Mutational analysis of a minibinder against Crotalus pregnancy-specific beta-1-glycoprotein 11-like

The target was pregnancy-specific beta-1-glycoprotein 11-like from Crotalus.

Target sequence: MRWSGLILAVLTLASNFHPSEALRIVQFPPNPQVGRTVFLHVEDAQFPIQCDWFRGNGVNRNRQILKTEYNQVTARGPAYTGREDLWRGCALKIQNVQASDSGPYTLSMLELRGSEFITAVGHLQVSS

Starting binder sequence: EKYEIEEIETDDGLKLEPLKVESLEEVDGYLPASLIFKYDNKLYSVNAFKNKSEDKDEDEIDFTAELRVTKDGKKHPIKAKVKKVEEEQ

Computed backbone of the complex, before any changes:
Amino acid sequence: MRWSGLILAVLTLASNFHPSEALRIVQFPPNPQVGRTVFLHVEDAQFPIQCDWFRGNGVNRNRQILKTEYNQVTARGPAYTGREDLWRGCALKIQNVQASDSGPYTLSMLELRGSEFITAVGHLQVSS
Amino acid sequence: EKYEIEEIETDDGLKLEPLKVESLEEVDGYLPASLIFKYDNKLYSVNAFKNKSEDKDEDEIDFTAELRVTKDGKKHPIKAKVKKVEEEQ
Repeated sequence: MRWSGLILAVLTLASNFHPSEALRIVQFPPNPQVGRTVFLHVEDAQFPIQCDWFRGNGVNRNRQILKTEYNQVTARGPAYTGREDLWRGCALKIQNVQASDSGPYTLSMLELRGSEFITAVGHLQVSS
Repeated sequence: EKYEIEEIETDDGLKLEPLKVESLEEVDGYLPASLIFKYDNKLYSVNAFKNKSEDKDEDEIDFTAELRVTKDGKKHPIKAKVKKVEEEQ
């Protein structure tokens, strides 16, 4: 357990990061109306280079929306509706948003010089 | 139109090295932007958003966003002033 503090310090130094909040996915605007555009974005990412978005909680290829590498779409999955596009920094842009778009979304993200994917879950609430 | 980051700093005054702003175009009544800068020799790309109606000066746009500052492990709000620049013909 003495090593736990050192491991945390080493991980913090390797990421230049003290023990802090997990990645947060937030929506903009905060009260999106049906038919409008909304963004789901990572509030505090460093520099994302791969982004893989999923409907629901957790990574699941049967619920993949789309994946990008270096700002280019490399896959569109079964949950892709044609209204989603990737915005810079692993933000997910959803046009003509529908009430059925409300719910959890999962991002699997790789940062520049990162060795592991980081996952985060956010929630979209669409106003009708 | 072309914009550059004129200033970018944390809420406690730490200066960040600006590189560029991308994707600054009106979308559905608001202004998204990707702010790209360096700190402690690391590259950062942070998304910031505001409503178009909040911006009264099209030549100078102020953004705020969150930054995960790796040096002290805390999140710090950042402020960025983005200015329109003239392109040479």

All structures were computed, and every effect on binding is a prediction drawn from them rather than a measurement.

When Ser45Gln was introduced, the modeled complex was about as tight as before, and the starting design remained the parent. Either residue, on binder strand 4, formed a backbone-to-backbone hydrogen bond with target Gln46 and lay against target Phe47, although the pose shifted. A main-chain bond needs no particular side chain, which may explain the tolerance.

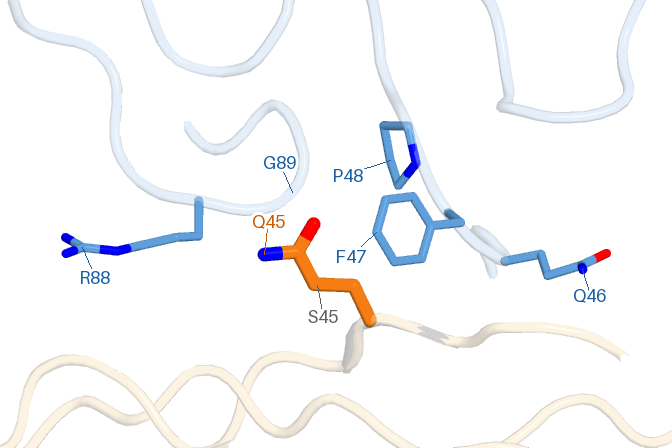
Ser45Gln near target Gln46 and Phe47, with the parent overlaid on the new pose, the old side chain gray, the new one orange and target residues blue. In every panel, a dashed line is a polar contact in that particular model; the description keeps to bonds found in a majority of the models.

With Phe49Met/Glu66Asp, the binder's predicted engagement was impaired. On strand 4, Met49 met target Phe28, Phe39 and His41 as Phe49 had, while on strand 5, Asp66 still placed a negative charge near target Glu43. Binder Lys75 gained a salt bridge to that glutamate. Flexible methionine may have suited the aromatic patch less well than a flat ring, but the mutations were not separated.

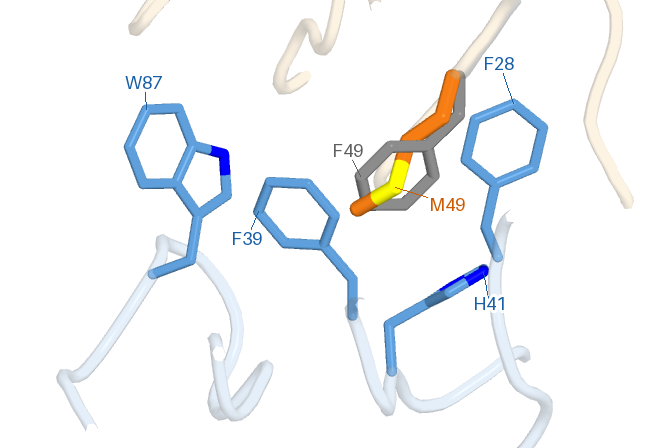
Phe49Met with target Phe28, Phe39, His41 and Trp87.

Gly73Ser had essentially no effect on computed binding and was not kept. This binder loop position only grazed target Pro19 and Ser20 as glycine, and Ser20 as serine, so it was probably too peripheral for a small side chain to matter.

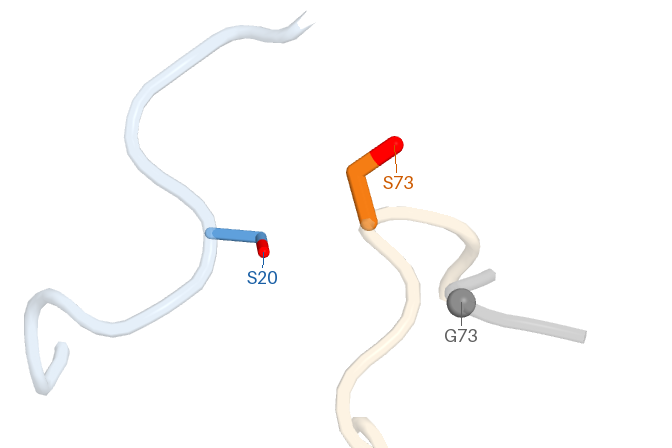
Gly73Ser near target Ser20, with the parent overlaid on the new pose.

For Tyr44Asp, the predicted outcome was a loss of affinity. Tyr44, on binder strand 4, had rested against target Gln46, whereas aspartate scarcely reached target Ala45 and Gln46. The pose shifted, and binder Val27 lost contact with target Phe39. A short, charged side chain probably could not replace the broad surface of the ring.

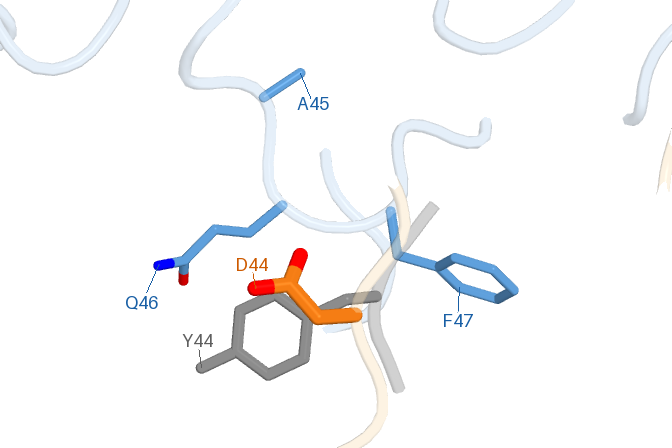
Tyr44Asp with target Ala45, Gln46 and Phe47.

When Ser34Asn was introduced, the modeled complex was tighter, and this variant became the parent. Both residues, on binder strand 3, lay against target Arg88. Elsewhere, binder Val27 gained contact with target Thr37, and binder Lys75 no longer sat near the like charge of target Arg24. The larger amide may have fitted the arginine better, although the local contacts showed no clear cause.

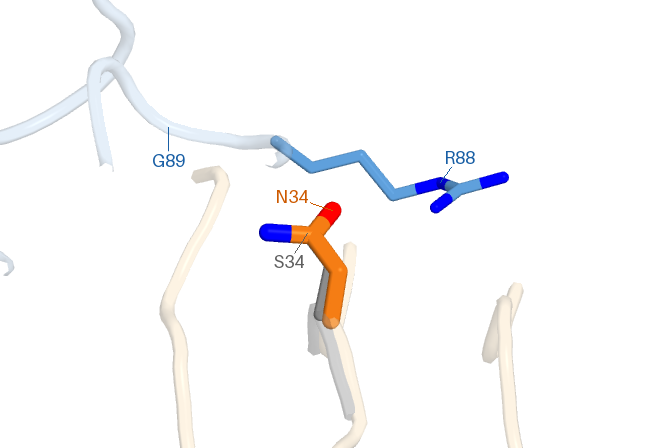
Ser34Asn beside target Arg88 and Gly89.

With Leu67Ser, engagement was expected to be preserved, and the parent was retained. Leucine on binder strand 5 had leaned against target Glu43, which serine hardly reached. That contact between a nonpolar side chain and an acidic residue apparently contributed little.

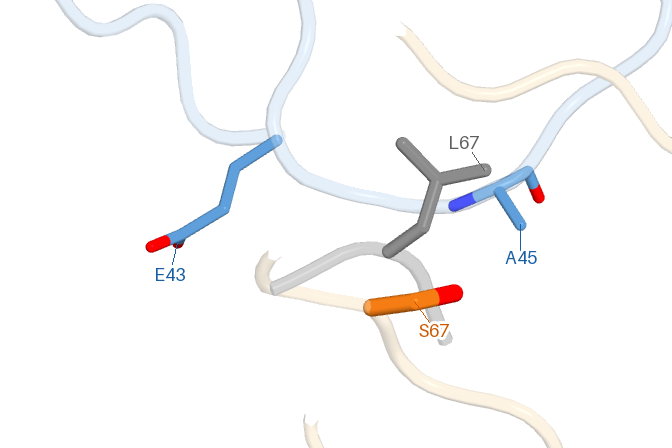
Leu67Ser near target Glu43 and Ala45.

Tyr44Phe/Glu66Gln left predicted binding about the same and was not carried forward. Binder Phe44 kept the contact with target Gln46, and binder Gln66 kept the contact with target Glu43. Set beside the aspartate variant, this suggested that the ring at position 44 mattered more than its hydroxyl group.

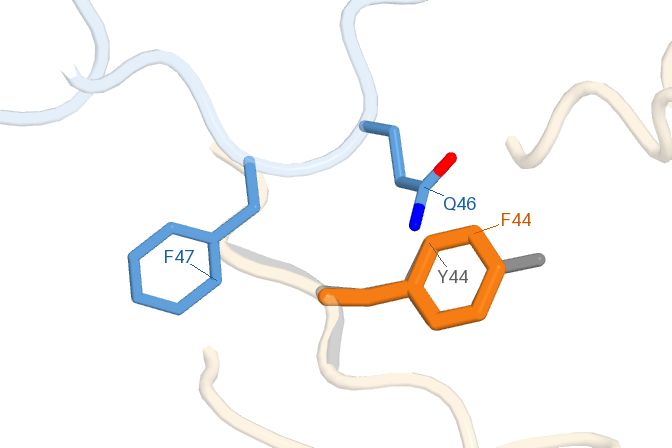
Tyr44Phe with target Gln46 and Phe47.

For Val27Ile/Pro32Val, the prediction was a gain of affinity, and both mutations joined Asn34 in the parent. Before and after, binder residue 27 on strand 2 touched target Thr37 and Phe39, and binder residue 32 on strand 3 touched target Phe39 and Trp87. Binder Glu66 lost its contact with target Glu43. Isoleucine may have covered this largely hydrophobic surface more fully, and valine generally suits a strand better than proline, which lacks a backbone amide hydrogen. Neither mutation was tested alone.

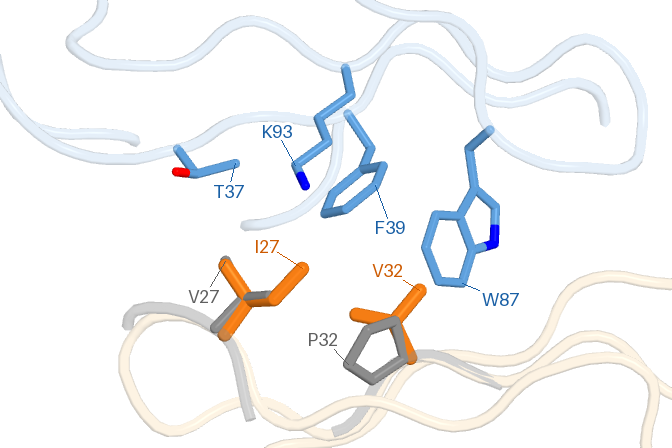
Val27Ile/Pro32Val with target Thr37, Phe39, Trp87 and Lys93.

When Ile27Met/Leu43Met was introduced, the computed complex was weaker. Binder Met27 retained the contacts with target Thr37 and Phe39 and also reached target Lys93. On binder strand 4, Met43 kept leucine's backbone hydrogen bond to target Gln46 and its contact with target Phe47, but lost target Leu112. Exchanging branched side chains for flexible ones may have loosened the fit at either site.

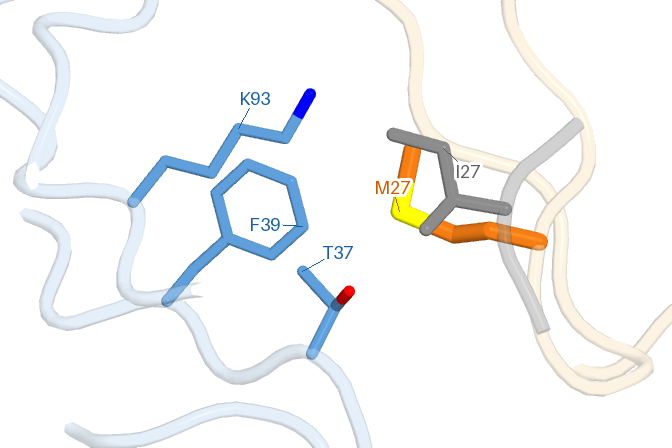
Ile27Met with target Thr37, Phe39 and Lys93.

Once the binder took on Phe49Leu/Glu66Gln, its modeled engagement was impaired. Leu49 still touched target Phe28, Phe39 and His41, and Gln66 settled against target Glu43, where the glutamate had only brushed target Asp44. Because Glu66Gln had been tolerated alongside Tyr44Phe in an earlier parent, loss of the aromatic ring at binder position 49 was the likelier cause.

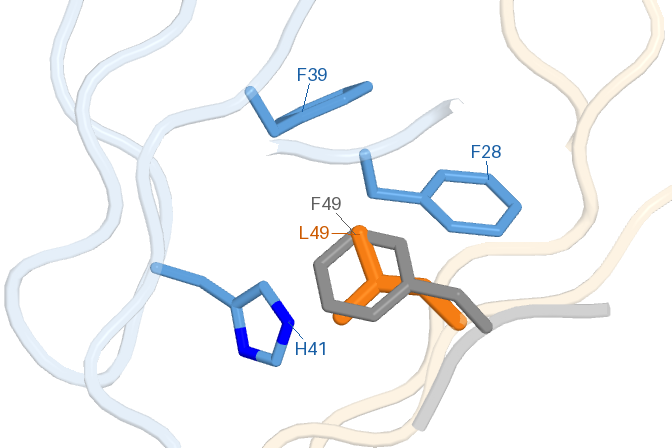
Phe49Leu with target Phe28, Phe39 and His41.

Asn51Gly weakened predicted binding. Neither residue at this position on binder strand 4 made a lasting contact with the target, although binder Lys75 lost its contact with target Asp44. Contacts at the mutated site did not explain the result, but glycine may have made the strand too flexible.

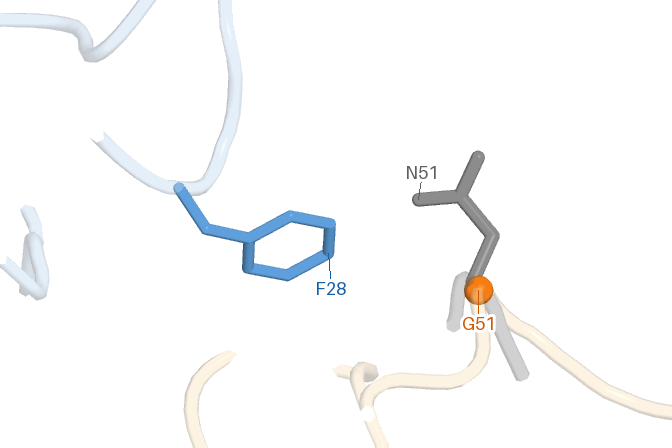
Asn51Gly with target Phe28.

For Glu22Leu/Tyr44Gln, the computed outcome was lower affinity. On binder strand 2, Leu22 stayed against target Arg88 but could not form the glutamate's salt bridge. Binder Gln44 only skimmed target Gln46 and Phe47, and the backbone hydrogen bonds from binder Leu43 and Ser45 to target Gln46 disappeared. Either the lost charge pair or the loosened strand could have been responsible, and new polar contacts with target Arg36 and Arg88 did not compensate.

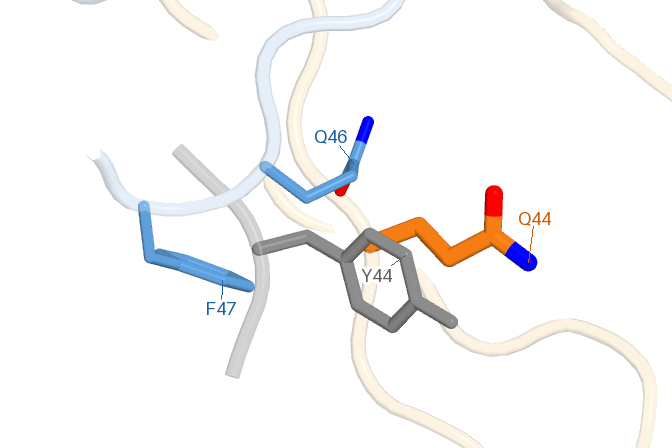
Tyr44Gln near target Gln46 and Phe47.

When Leu43Arg was introduced, the predicted strength of the complex was little different, and the parent stood. Binder Arg43 remained against target Phe47 but lost target Leu112, and the backbone bonds to target Gln46 again disappeared. Meanwhile, binder Asp28 gained a salt bridge and a backbone hydrogen bond with target Arg36. These gains, or the long aliphatic stem of arginine, may have offset the losses.

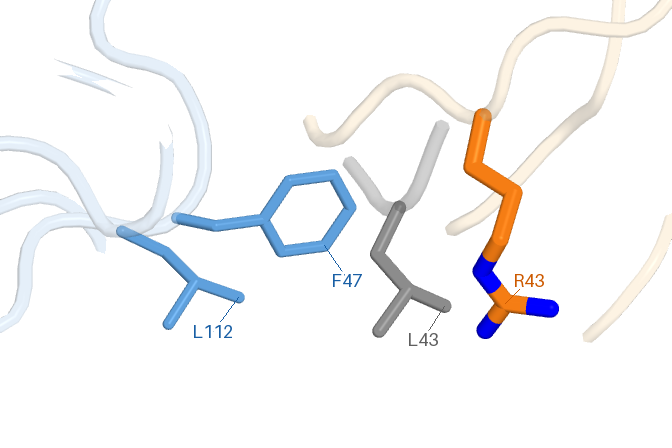
Leu43Arg with target Phe47 and Leu112.

With Asp28Leu/Ser45Tyr, engagement was predicted to be severely impaired. In the parent, loop residue Asp28 had touched target Arg36 and hydrogen-bonded to the backbone of target Thr37, while Ser45 paired with target Gln46. The variant could not be placed reliably on the target, so its contacts were unknown. Leucine may have removed a polar anchor, or tyrosine may have been too bulky for a site that had accepted the more flexible glutamine.

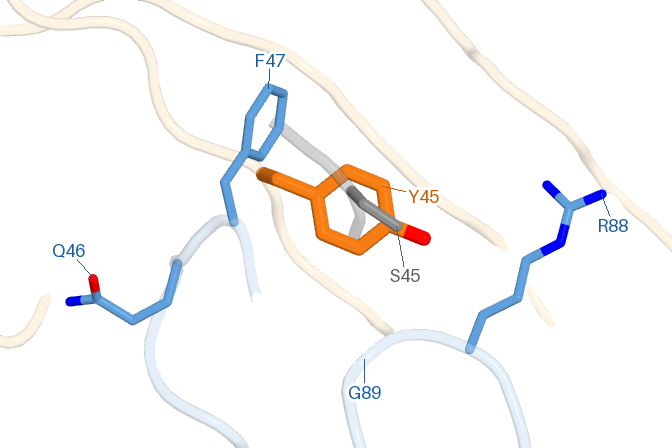
Ser45Tyr with target Gln46, Phe47, Arg88 and Gly89.

Glu25Asn reduced modeled binding. Both residues, on binder strand 2, lay against target Trp87, and the other changes were added contacts, including one between binder Ile27 and that tryptophan. The contacts therefore offered no clear explanation, although the length or negative charge of glutamate may have been useful near target Lys93.

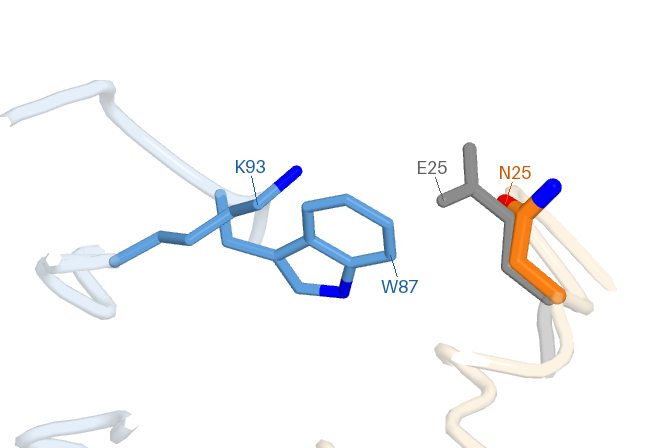
Glu25Asn near target Trp87 and Lys93.

For Asn34Arg, the prediction was no appreciable change in affinity, and asparagine was retained. Binder Arg34 kept the contact with target Arg88, added target Trp87 and hydrogen-bonded to the backbone of target Ala45 and Gln46. However, binder Glu25, Ile27 and Leu43 lost interactions with target Trp87, Thr37 and Gln46, respectively. The gains and losses may have roughly canceled.

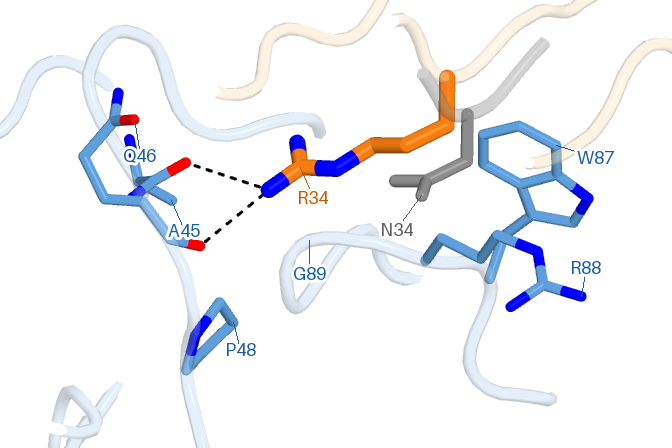
Asn34Arg with target Ala45, Gln46, Trp87 and Arg88.

When Leu43Gln was introduced, the modeled complex was weaker. Binder Gln43 still touched target Phe47 but lost both the contact with target Leu112 and the backbone bond to target Gln46. A polar amide probably suited this hydrophobic patch poorly. Arginine had lost the same interactions without penalty, but that variant had gained others elsewhere, and this one gained none.

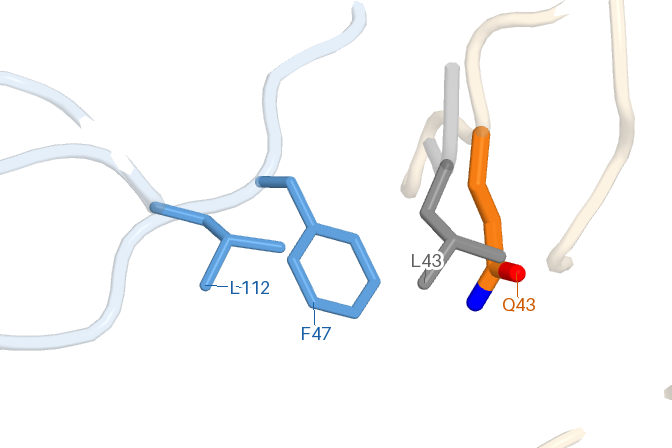
Leu43Gln with target Phe47 and Leu112.

Once the binder carried Phe49Ile/Arg68Lys, its expected engagement was greatly impaired. Ile49 touched target Phe28 and His41 but no longer reached target Phe39. In a binder loop, Lys68 stayed against target Asp44 but lost arginine's salt bridge and backbone hydrogen bond to it, along with the contact with target Glu21. Keeping the positive charge thus did not preserve these interactions. Poorer coverage of the aromatic patch and loss of the guanidinium group could both have contributed.

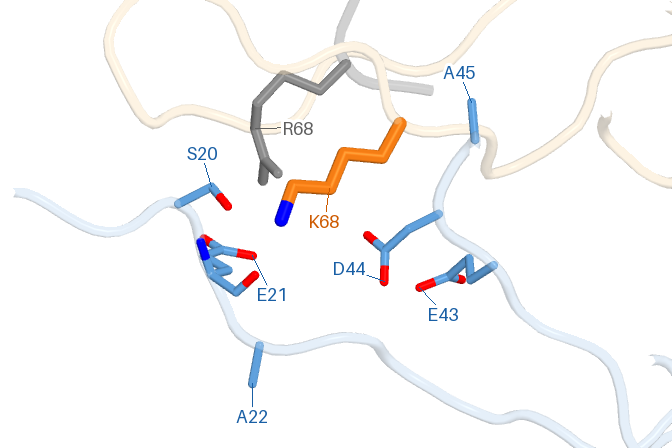
Arg68Lys with target Glu21, Glu43, Asp44 and their neighbors.

Lys50Gly weakened computed binding. Lysine on binder strand 4 had made only glancing contact with target Phe28, and glycine made no persistent contact, while binder Glu25 gained a salt bridge with target Lys93. The contacts did not account for the loss. As at position 51, glycine may have destabilized the strand that presented binder Phe49.

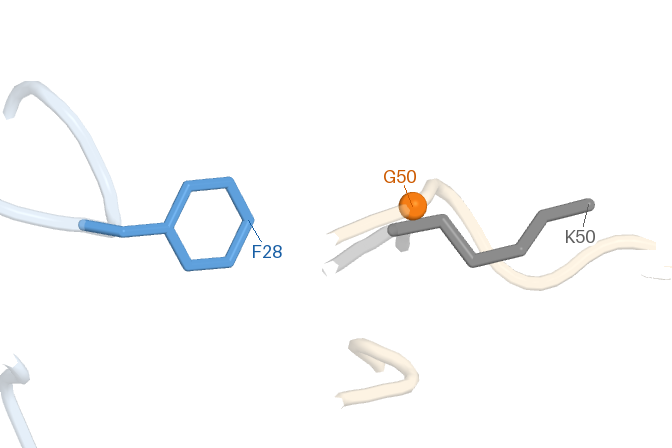
Lys50Gly near target Phe28.

The best design overall carried Val27Ile/Pro32Val/Ser34Asn. It was predicted to bind better than the starting design, and its interface was modeled with confidence.

Final binder sequence: EKYEIEEIETDDGLKLEPLKVESLEEIDGYLVANLIFKYDNKLYSVNAFKNKSEDKDEDEIDFTAELRVTKDGKKHPIKAKVKKVEEEQ

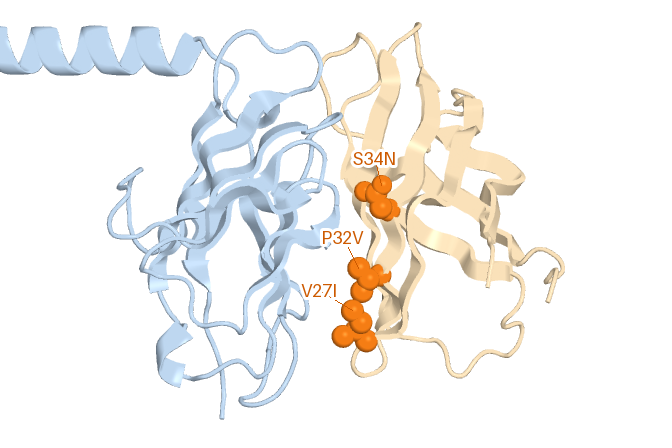
The final complex, with the target pale blue, the binder pale orange and the side chains changed by Val27Ile/Pro32Val/Ser34Asn as orange spheres.

Taken together, the predictions favored a binder whose strands covered the target's exposed aromatic residues. They favored phenylalanine at binder position 49 against target Phe28, Phe39 and His41, and the branched binder pair Ile27 and Val32 across target Thr37, Phe39 and Trp87, although these preferences came from paired mutations. Leucine at binder position 43 suited target Phe47 and Leu112, with arginine tolerated. Beside target Gln46, the models favored an aromatic ring at binder position 44 and accepted serine or glutamine at position 45.

Around this core, the predictions favored asparagine or arginine at binder position 34 beside target Arg88, and glutamate at position 25 beside target Trp87. The best model also retained binder Glu22 against target Arg88, binder Asp28 against target Arg36 and Thr37, and binder Arg68 against target Asp44. On the binder, the predictions argued against glycine at position 50 or 51, glutamine at 43, asparagine at 25 and nonaromatic residues at 44 or 49, and most strongly against the combinations Asp28Leu/Ser45Tyr and Phe49Ile/Arg68Lys.